Designing a nanobody against a Bacillus EthD family reductase

This site on an EthD family reductase from Bacillus sp. EB106-08-02-XG196 poses a problem of mixed chemistry. Its helices, strands and loops present aromatic and aliphatic side chains alongside charged residues and polar backbone groups. A binder has to cover the oily surface without leaving polar groups stranded, cut off from water and lacking a partner.

Target sequence, possibly one domain of the protein: MAKMVIMYEEPTDKEKFDQHYFDVHVPLGRKIPNIIKDSVHRVVDSQNTNLNFYLMTILEFENMEKLQEAFANPKQNK

Starting nanobody: QVQLVESGGGLVQAGGSLRLSCAASGRTSSINVMGWFRQAPGKEREFVAAIILLAGLTYYADSVKGRFTISRDNAKNTVYLQMNSLKPEDTAVYYCAAQVFLGGVTDEENYDYWGQGTQVTVSS

A model of the two together, with the target as the first chain:
Amino acid sequence: MAKMVIMYEEPTDKEKFDQHYFDVHVPLGRKIPNIIKDSVHRVVDSQNTNLNFYLMTILEFENMEKLQEAFANPKQNK
Amino acid sequence: QVQLVESGGGLVQAGGSLRLSCAASGRTSSINVMGWFRQAPGKEREFVAAIILLAGLTYYADSVKGRFTISRDNAKNTVYLQMNSLKPEDTAVYYCAAQVFLGGVTDEENYDYWGQGTQVTVSS
């Protein structure tokens, strides 16, 4: 089992970020193959870091090979 | 919101080496992928290499595997493309590009920001 963790820092305009994320990115992200499970988390607080995170996405894959393939050739893996 | 500036292009003999740099400025902590594309005269722009910044995963087009290396400098928000064993067919304008929202790395449509390009010319 392999997981990809994606962190997004707090944007300057939260409404524009959210609009783009759901209207543009989510539809494009649905073309990513091999995803077993995904989750999106709103970050409530960031501790022990100078970075102000806003949103975290976790993508789960069967293994590292399936994870790496998923981002390499999305048009071939539809 | 993000600006990308390429540098390091030039004229080089076949078999030579060149290192391209892409400096990112603005809201650079929002970038999840940085990559390189190239366009030769009369050809479509094609994927060269990419790095998923947080995971450190690297991807290469088959035509450059073993010759090109993408890397990053965490301190400077800069990504490099080391190009070795250069061939005349590597002659192109090289573009740096960035994804805010992580997607497939080979598709131009997933890249939100683009640089102006730097010319690489490989002579025989």

All structures here are models, and all effects on binding are computed estimates that no experiment has checked. Residues are numbered sequentially along each chain, without an antibody numbering scheme. Each trial mutates the reference, meaning the best nanobody so far, and is compared with it.

1. Q: What happens with serine in place of Thr106 and arginine in place of Asn110, both in CDR3? The threonine grazes target residues Phe71 to Pro74, and the asparagine grazes target Leu28. A: The pair is predicted to be neutral, so the starting design remains the reference. Ser106 keeps the same light contacts. Arg110 rests against target Leu28 and hydrogen-bonds to its backbone, while nanobody Thr58 gains a backbone hydrogen bond to target Gln68. Such bonds may be worth little more than the bonds to water they replace.

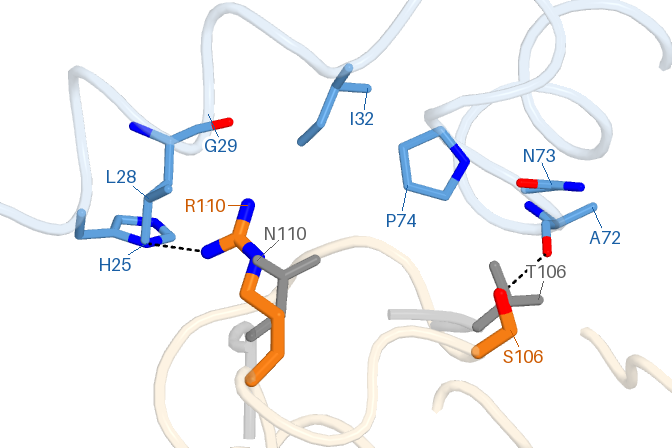
Serine in place of Thr106 and arginine in place of Asn110 near target Leu28, Ala72 and Asn73, with old side chains gray, new ones orange and target residues blue. Only one of the repeated predictions is pictured each time, with dashes for its possible hydrogen bonds; the discussion ignores those that don't recur across predictions.

2. Q: How does the nanobody fare with isoleucine in place of Gly104, a CDR3 residue that only brushes target Phe71 and Pro74? A: The predicted effect is positive, and Ile104 is carried forward. It lies against target Lys31, Ile32, Ala72 and Asn73. Nanobody Thr106 also gains contact with target Ala72 and a hydrogen bond to the backbone of target Asn73, and nanobody Glu109 meets target Leu28. The branched hydrocarbon probably fills space that glycine leaves empty, and may steady the loop.

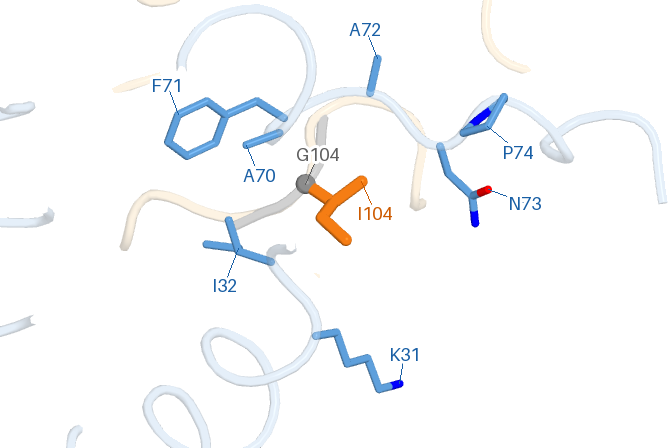
Isoleucine in place of Gly104, with target Lys31, Ile32 and Ala70 to Pro74.

3. Q: What about glutamine in place of Asn32 in CDR1, together with leucine in place of Gly103 in CDR3? The asparagine skims target Ile6, Met7 and Tyr8, and the glycine skims target Ile32 and Phe71. A: This variant is expected to be a stronger binder, and both mutations join the reference. Gln32 hydrogen-bonds to the backbone of target Met7 and leans on target Tyr8, while Leu103 covers target His25 and Leu28. Nanobody Glu109 loses its contact with target Leu28 and a salt bridge to target Lys31. Longer reach and added nonpolar burial plausibly outweigh those losses, though this trial cannot divide the credit.

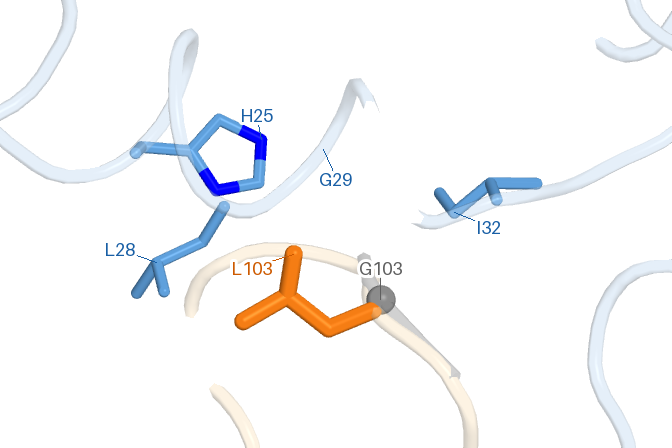
Leucine in place of Gly103, beside target His25, Leu28, Gly29 and Ile32.

4. Q: Does it matter if CDR3 has aspartate in place of Glu109, which now makes no lasting contact with the target? A: The mutation is predicted to be neutral and is not kept. Aspartate finds no steady partner either, and nanobody Thr106 loses contact with target Gln76. Shortening an unengaged side chain while preserving its charge seems to matter little.

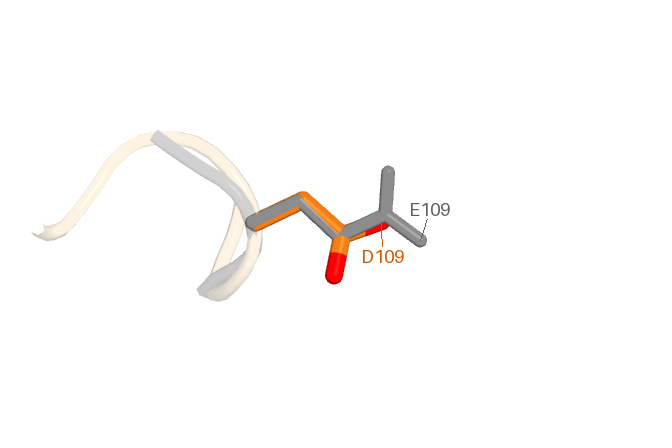
Aspartate in place of Glu109, with no target residue near enough to be drawn.

5. Q: What follows from tyrosine in place of Leu57 and serine in place of Tyr59, both in CDR2? Leu57 touches target Met64. Tyr59 lies against target Gln68, Phe71 and Ala72 and hydrogen-bonds to the Gln68 backbone. A: The predicted effect is strongly negative, and the reference stands. The model finds no reliable placement for this nanobody, so new contacts cannot be described. Serine lacks the ring and reach of Tyr59, but either mutation could be responsible.

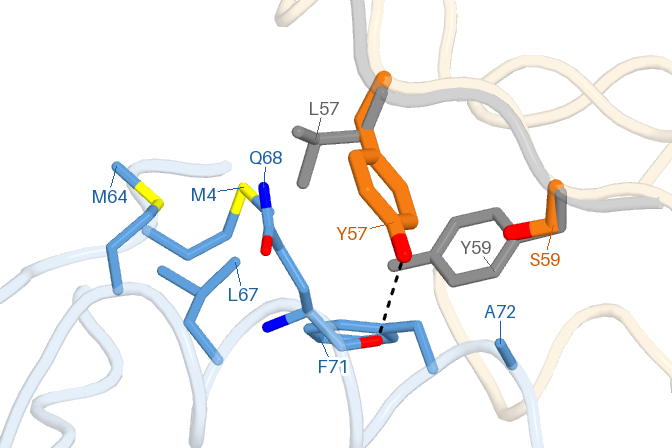
Tyrosine in place of Leu57 and serine in place of Tyr59, with target Met4, Met64, Gln68 and Phe71.

6. Q: And tyrosine in place of Leu57 alone, at the contact with target Met64? A: A weaker binder is expected, so leucine stays. Tyrosine keeps that contact and also reaches target Met4 and Leu67. The wider contact does not explain the loss; perhaps a rigid ring with a polar tip fits this aliphatic patch less comfortably than leucine.

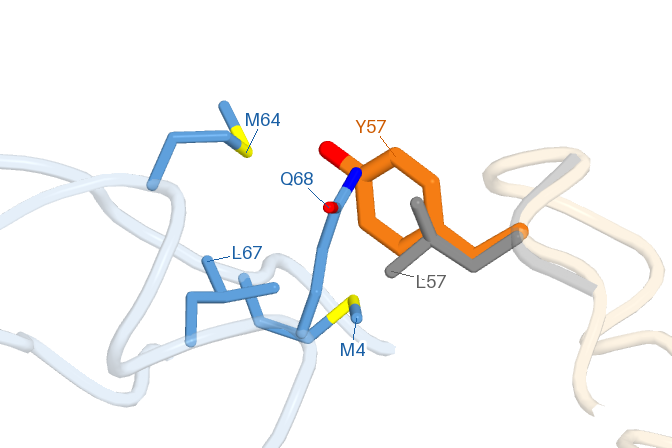
Tyrosine in place of Leu57, among target Met4, Met64, Leu67 and Gln68.

7. Q: What is the effect of leucine in place of Val100, a CDR3 residue in only marginal contact with target Tyr8? A: It is predicted to be beneficial, and Leu100 enters the reference. Leucine is just as marginal against target Tyr8, but nanobody Asp107 gains a hydrogen bond to target Asn73. The benefit is probably indirect, with leucine supporting a favorable shape of CDR3.

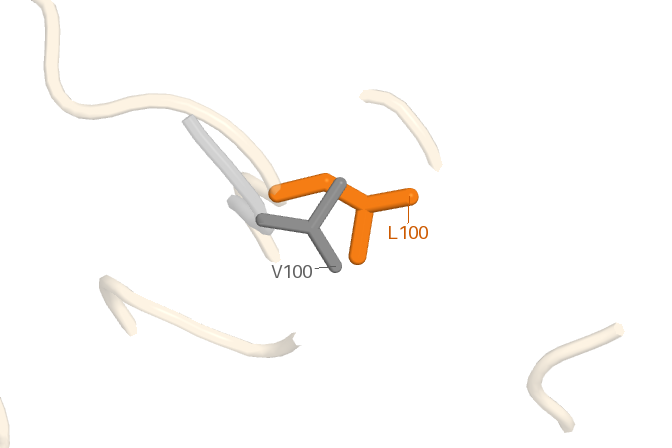
Leucine in place of Val100, with no target residue close enough to be shown.

8. Q: With Leu100 present, how does tyrosine in place of Leu57, the partner of target Met64, perform? A: This time the predicted effect is strongly negative, and the mutation is again dropped. The ring contacts target Met4, Met64, Leu67 and Gln68. Touching more residues evidently need not mean fitting them better.

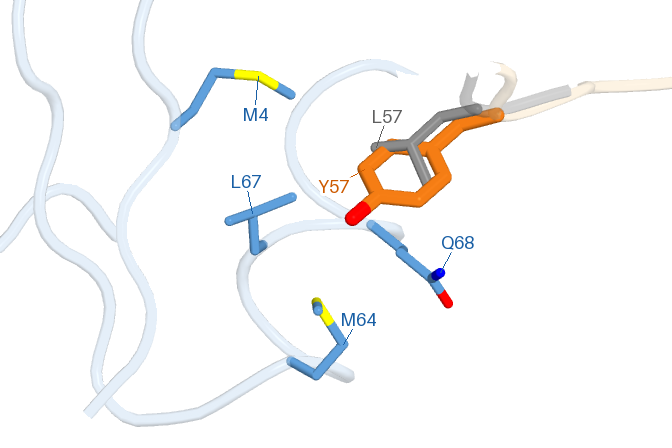
Tyrosine in place of Leu57, next to target Met4, Met64, Leu67 and Gln68.

9. Q: What comes of asparagine in place of Arg27 in CDR1, with valine in place of Leu103? Arg27 hydrogen-bonds to the backbone of target Glu10, and Leu103 covers target His25 and Leu28. A: The variant is expected to be a much weaker binder and is set aside. Asn27 has no steady partner, and Val103 keeps only target Leu28. Nanobody Ile104 trades target Ala72 for Lys31 and Pro74, while nanobody Ser29 and Tyr59 lose packing against target Glu9 and Phe71, respectively. Both replacements may be too short, but their effects cannot be separated.

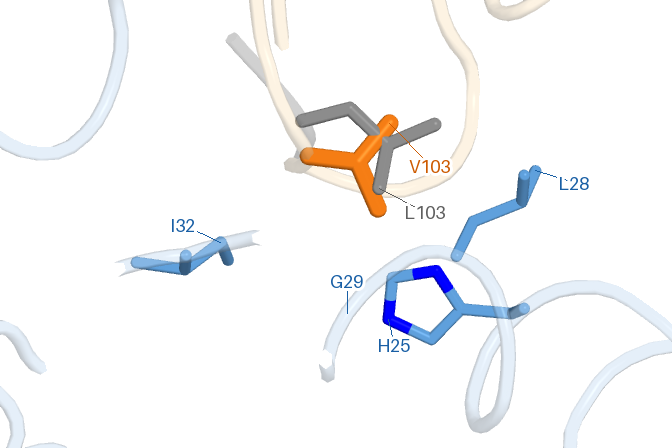
Valine in place of Leu103, facing target His25, Leu28, Gly29 and Ile32.

10. Q: How does the design respond to arginine in place of Tyr59, whose contacts are target Gln68, Phe71 and Ala72, including a bond to the Gln68 backbone? A: The mutation is predicted to be severely deleterious, and Tyr59 is retained. No trustworthy binding arrangement emerges. Arginine has length and can donate hydrogen bonds, but a flexible, charged chain probably cannot replace an aromatic ring against this partly nonpolar surface.

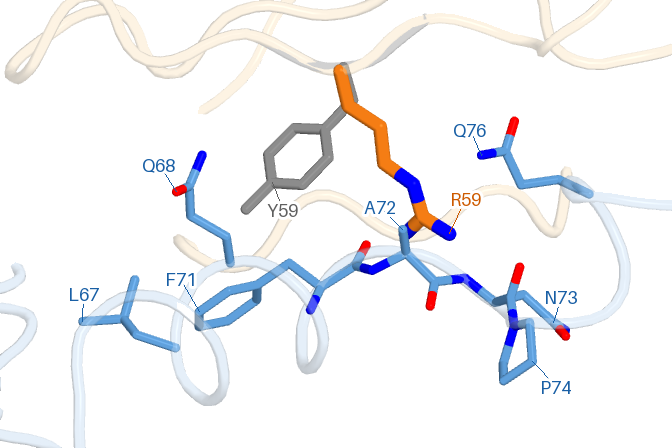
Arginine in place of Tyr59, laid onto the reference's pose near target Gln68, Phe71 and Ala72.

11. Q: What does proline in place of Leu103 do at the contact with target His25 and Leu28? A: A far weaker binder is predicted, leaving the reference unchanged. Like valine, proline keeps target Leu28 but misses His25. Nanobody Ile104 shifts from target Asn73 toward Lys31 and Pro74, nanobody Thr106 loses its bond to the target Asn73 backbone, and nanobody Tyr59 slips off target Phe71. Leucine's reach likely matters, and proline's constrained backbone may also distort the loop.

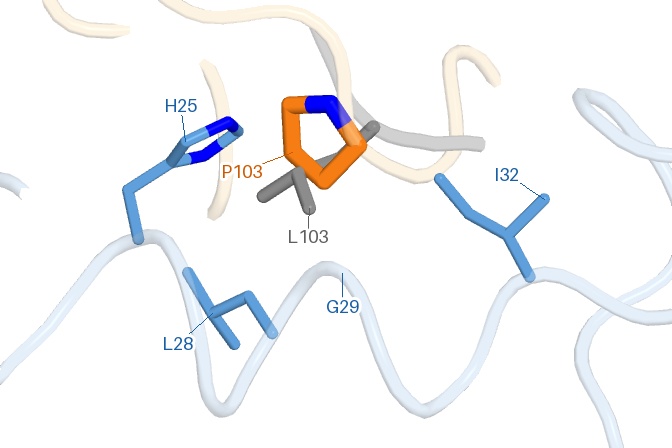
Proline in place of Leu103, alongside target His25, Leu28, Gly29 and Ile32.

12. Q: What if CDR2 carries glycine in place of Leu54 and tyrosine in place of Leu57? These leucines contact target Met7 and Met64, respectively. A: The predicted effect is negative, and neither mutation is adopted. Gly54 has no lasting contact, while Tyr57 again meets target Met4, Met64, Leu67 and Gln68. Nanobody Ile104 loses target Phe71 and Ala72, and nanobody Ser29 loses packing against target Glu9. Since Tyr57 is unfavorable by itself, this result does not show that glycine is harmful.

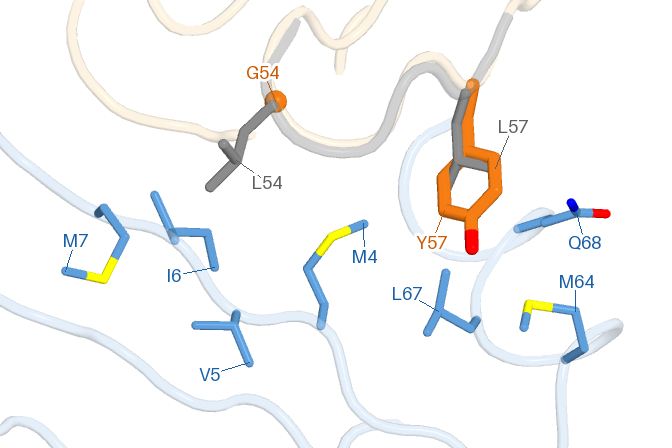
Glycine in place of Leu54 and tyrosine in place of Leu57, with target Met4, Met7, Met64 and Leu67.

13. Q: How about asparagine in place of Leu100, which just grazes target Tyr8? A: The predicted effect is large and negative, so Leu100 remains. Asparagine grazes the same residue, and nanobody Ile104 gains contact with target Lys31, neither of which accounts for the drop. With leucine favored over valine and over similarly sized asparagine, the position may need nonpolar bulk to support the loop.

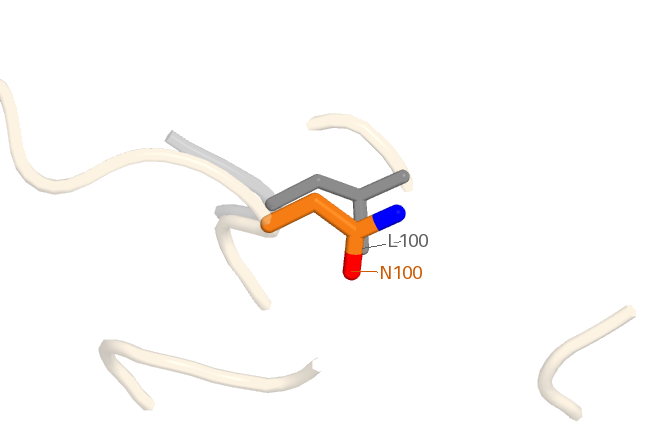
Asparagine in place of Leu100, with no target residue within drawing range.

14. Q: What results from asparagine in place of Gln32 plus arginine in place of Leu100? Gln32 bonds to the target Met7 backbone and leans on target Tyr8, which Leu100 touches lightly. A: The combination is predicted to be highly deleterious and is discarded. Asn32 only skims target Ile6 to Tyr8, and Arg100 brushes target Tyr8 and Phe17. Nanobody Ile104 and Asp107 lose their interactions with target Asn73. The missing backbone bond, the new charge or both could be to blame.

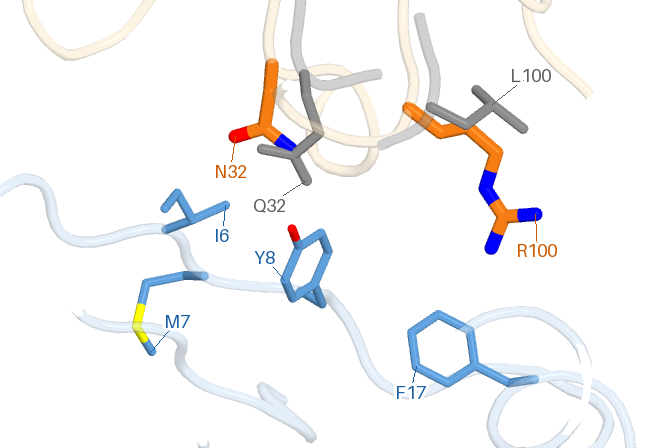
Asparagine in place of Gln32 and arginine in place of Leu100, with target Ile6, Met7, Tyr8 and Phe17.

15. Q: What does asparagine in place of Gln32 do alone, where glutamine engages target Tyr8 and the Met7 backbone? A: It is expected to give a much weaker binder, so Gln32 stays. Asparagine carries the same amide on a chain one methylene shorter, and merely skims target Ile6 to Tyr8. That extra length apparently lets glutamine reach the strand's backbone. This loss could suffice to explain trial 14, leaving the effect of Arg100 uncertain.

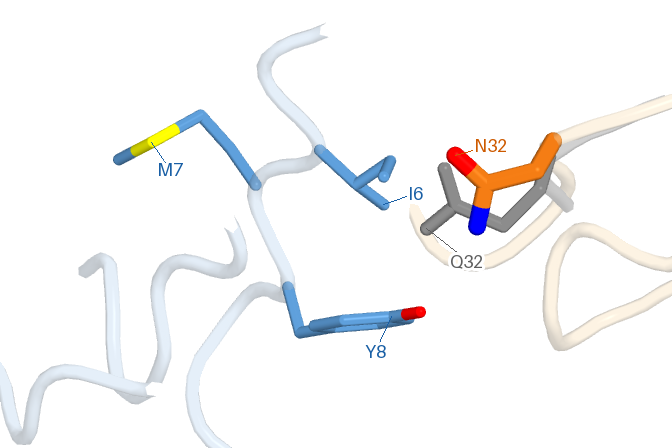
Asparagine in place of Gln32, by target Ile6, Met7 and Tyr8.

16. Q: What happens with tyrosine in place of Arg27 and isoleucine in place of Leu54? The arginine bonds to the target Glu10 backbone, and the leucine rests on target Met7. A: The predicted effect is strongly negative, and the reference holds. Tyr27 only brushes target Glu9, Pro11 and Phe17, and Ile54 brushes target Val5 and Ile6. Nanobody Ser29 and Gln32 lose their hydrogen bonds to target Glu9 and Met7, and nanobody Ala55 leaves target Met4. The grip along this strand seems to loosen, though neither mutation can be singled out.

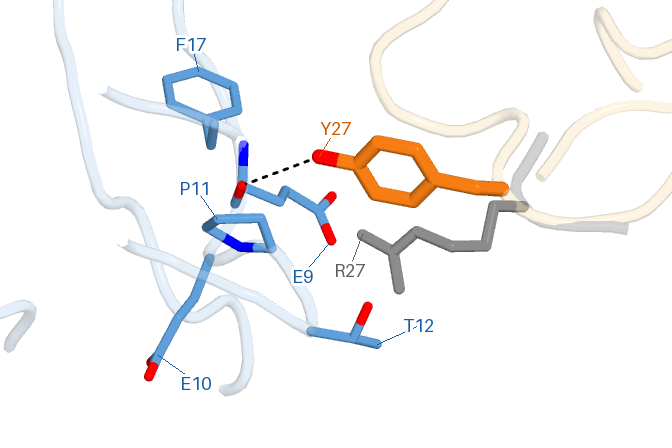
Tyrosine in place of Arg27, near target Glu9, Glu10, Pro11 and Phe17.

The best design overall is the reference from trial 7, carrying Gln32, Leu100, Leu103 and Ile104. It is expected to be a much stronger binder than the starting nanobody, with moderate confidence in the modeled interface.

Final nanobody: QVQLVESGGGLVQAGGSLRLSCAASGRTSSIQVMGWFRQAPGKEREFVAAIILLAGLTYYADSVKGRFTISRDNAKNTVYLQMNSLKPEDTAVYYCAAQLFLLIVTDEENYDYWGQGTQVTVSS

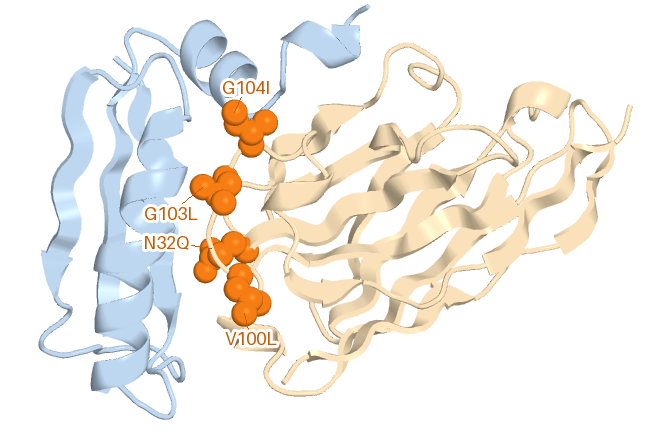
The whole final complex, with the target pale blue, the nanobody pale orange and side chains that differ from the start as orange spheres.

For this target, the predictions favor a nonpolar CDR3 flanked by well-placed hydrogen bonds. Nanobody Phe101 sits among target Tyr8, Phe17, His20, Tyr21 and His25, and nanobody Leu102 covers target Met4, Ile6 and Phe71. Nanobody Val105 pairs its backbone with that of target Phe71. No trial varies these three. Beside them, the models prefer leucine at 103 to span target His25 and Leu28, isoleucine at 104 against target Ile32 and Phe71 to Asn73, and leucine at 100, probably as loop support.

In CDR1, they favor glutamine at 32, long enough to reach the target Met7 backbone. Nanobody Arg27 also appears worth keeping for its bond to target Glu10, although it is only changed in pairs. In CDR2, they favor leucine at 57 against target Met64 and tyrosine at 59 against target Gln68, Phe71 and Ala72.

The predictions argue against asparagine at 32 or 100, tyrosine at 57, arginine at 59 and proline at 103. The polar substitutions tried at 106, 109 and 110 make little predicted difference, and extra contacts alone are an unreliable guide to a better design.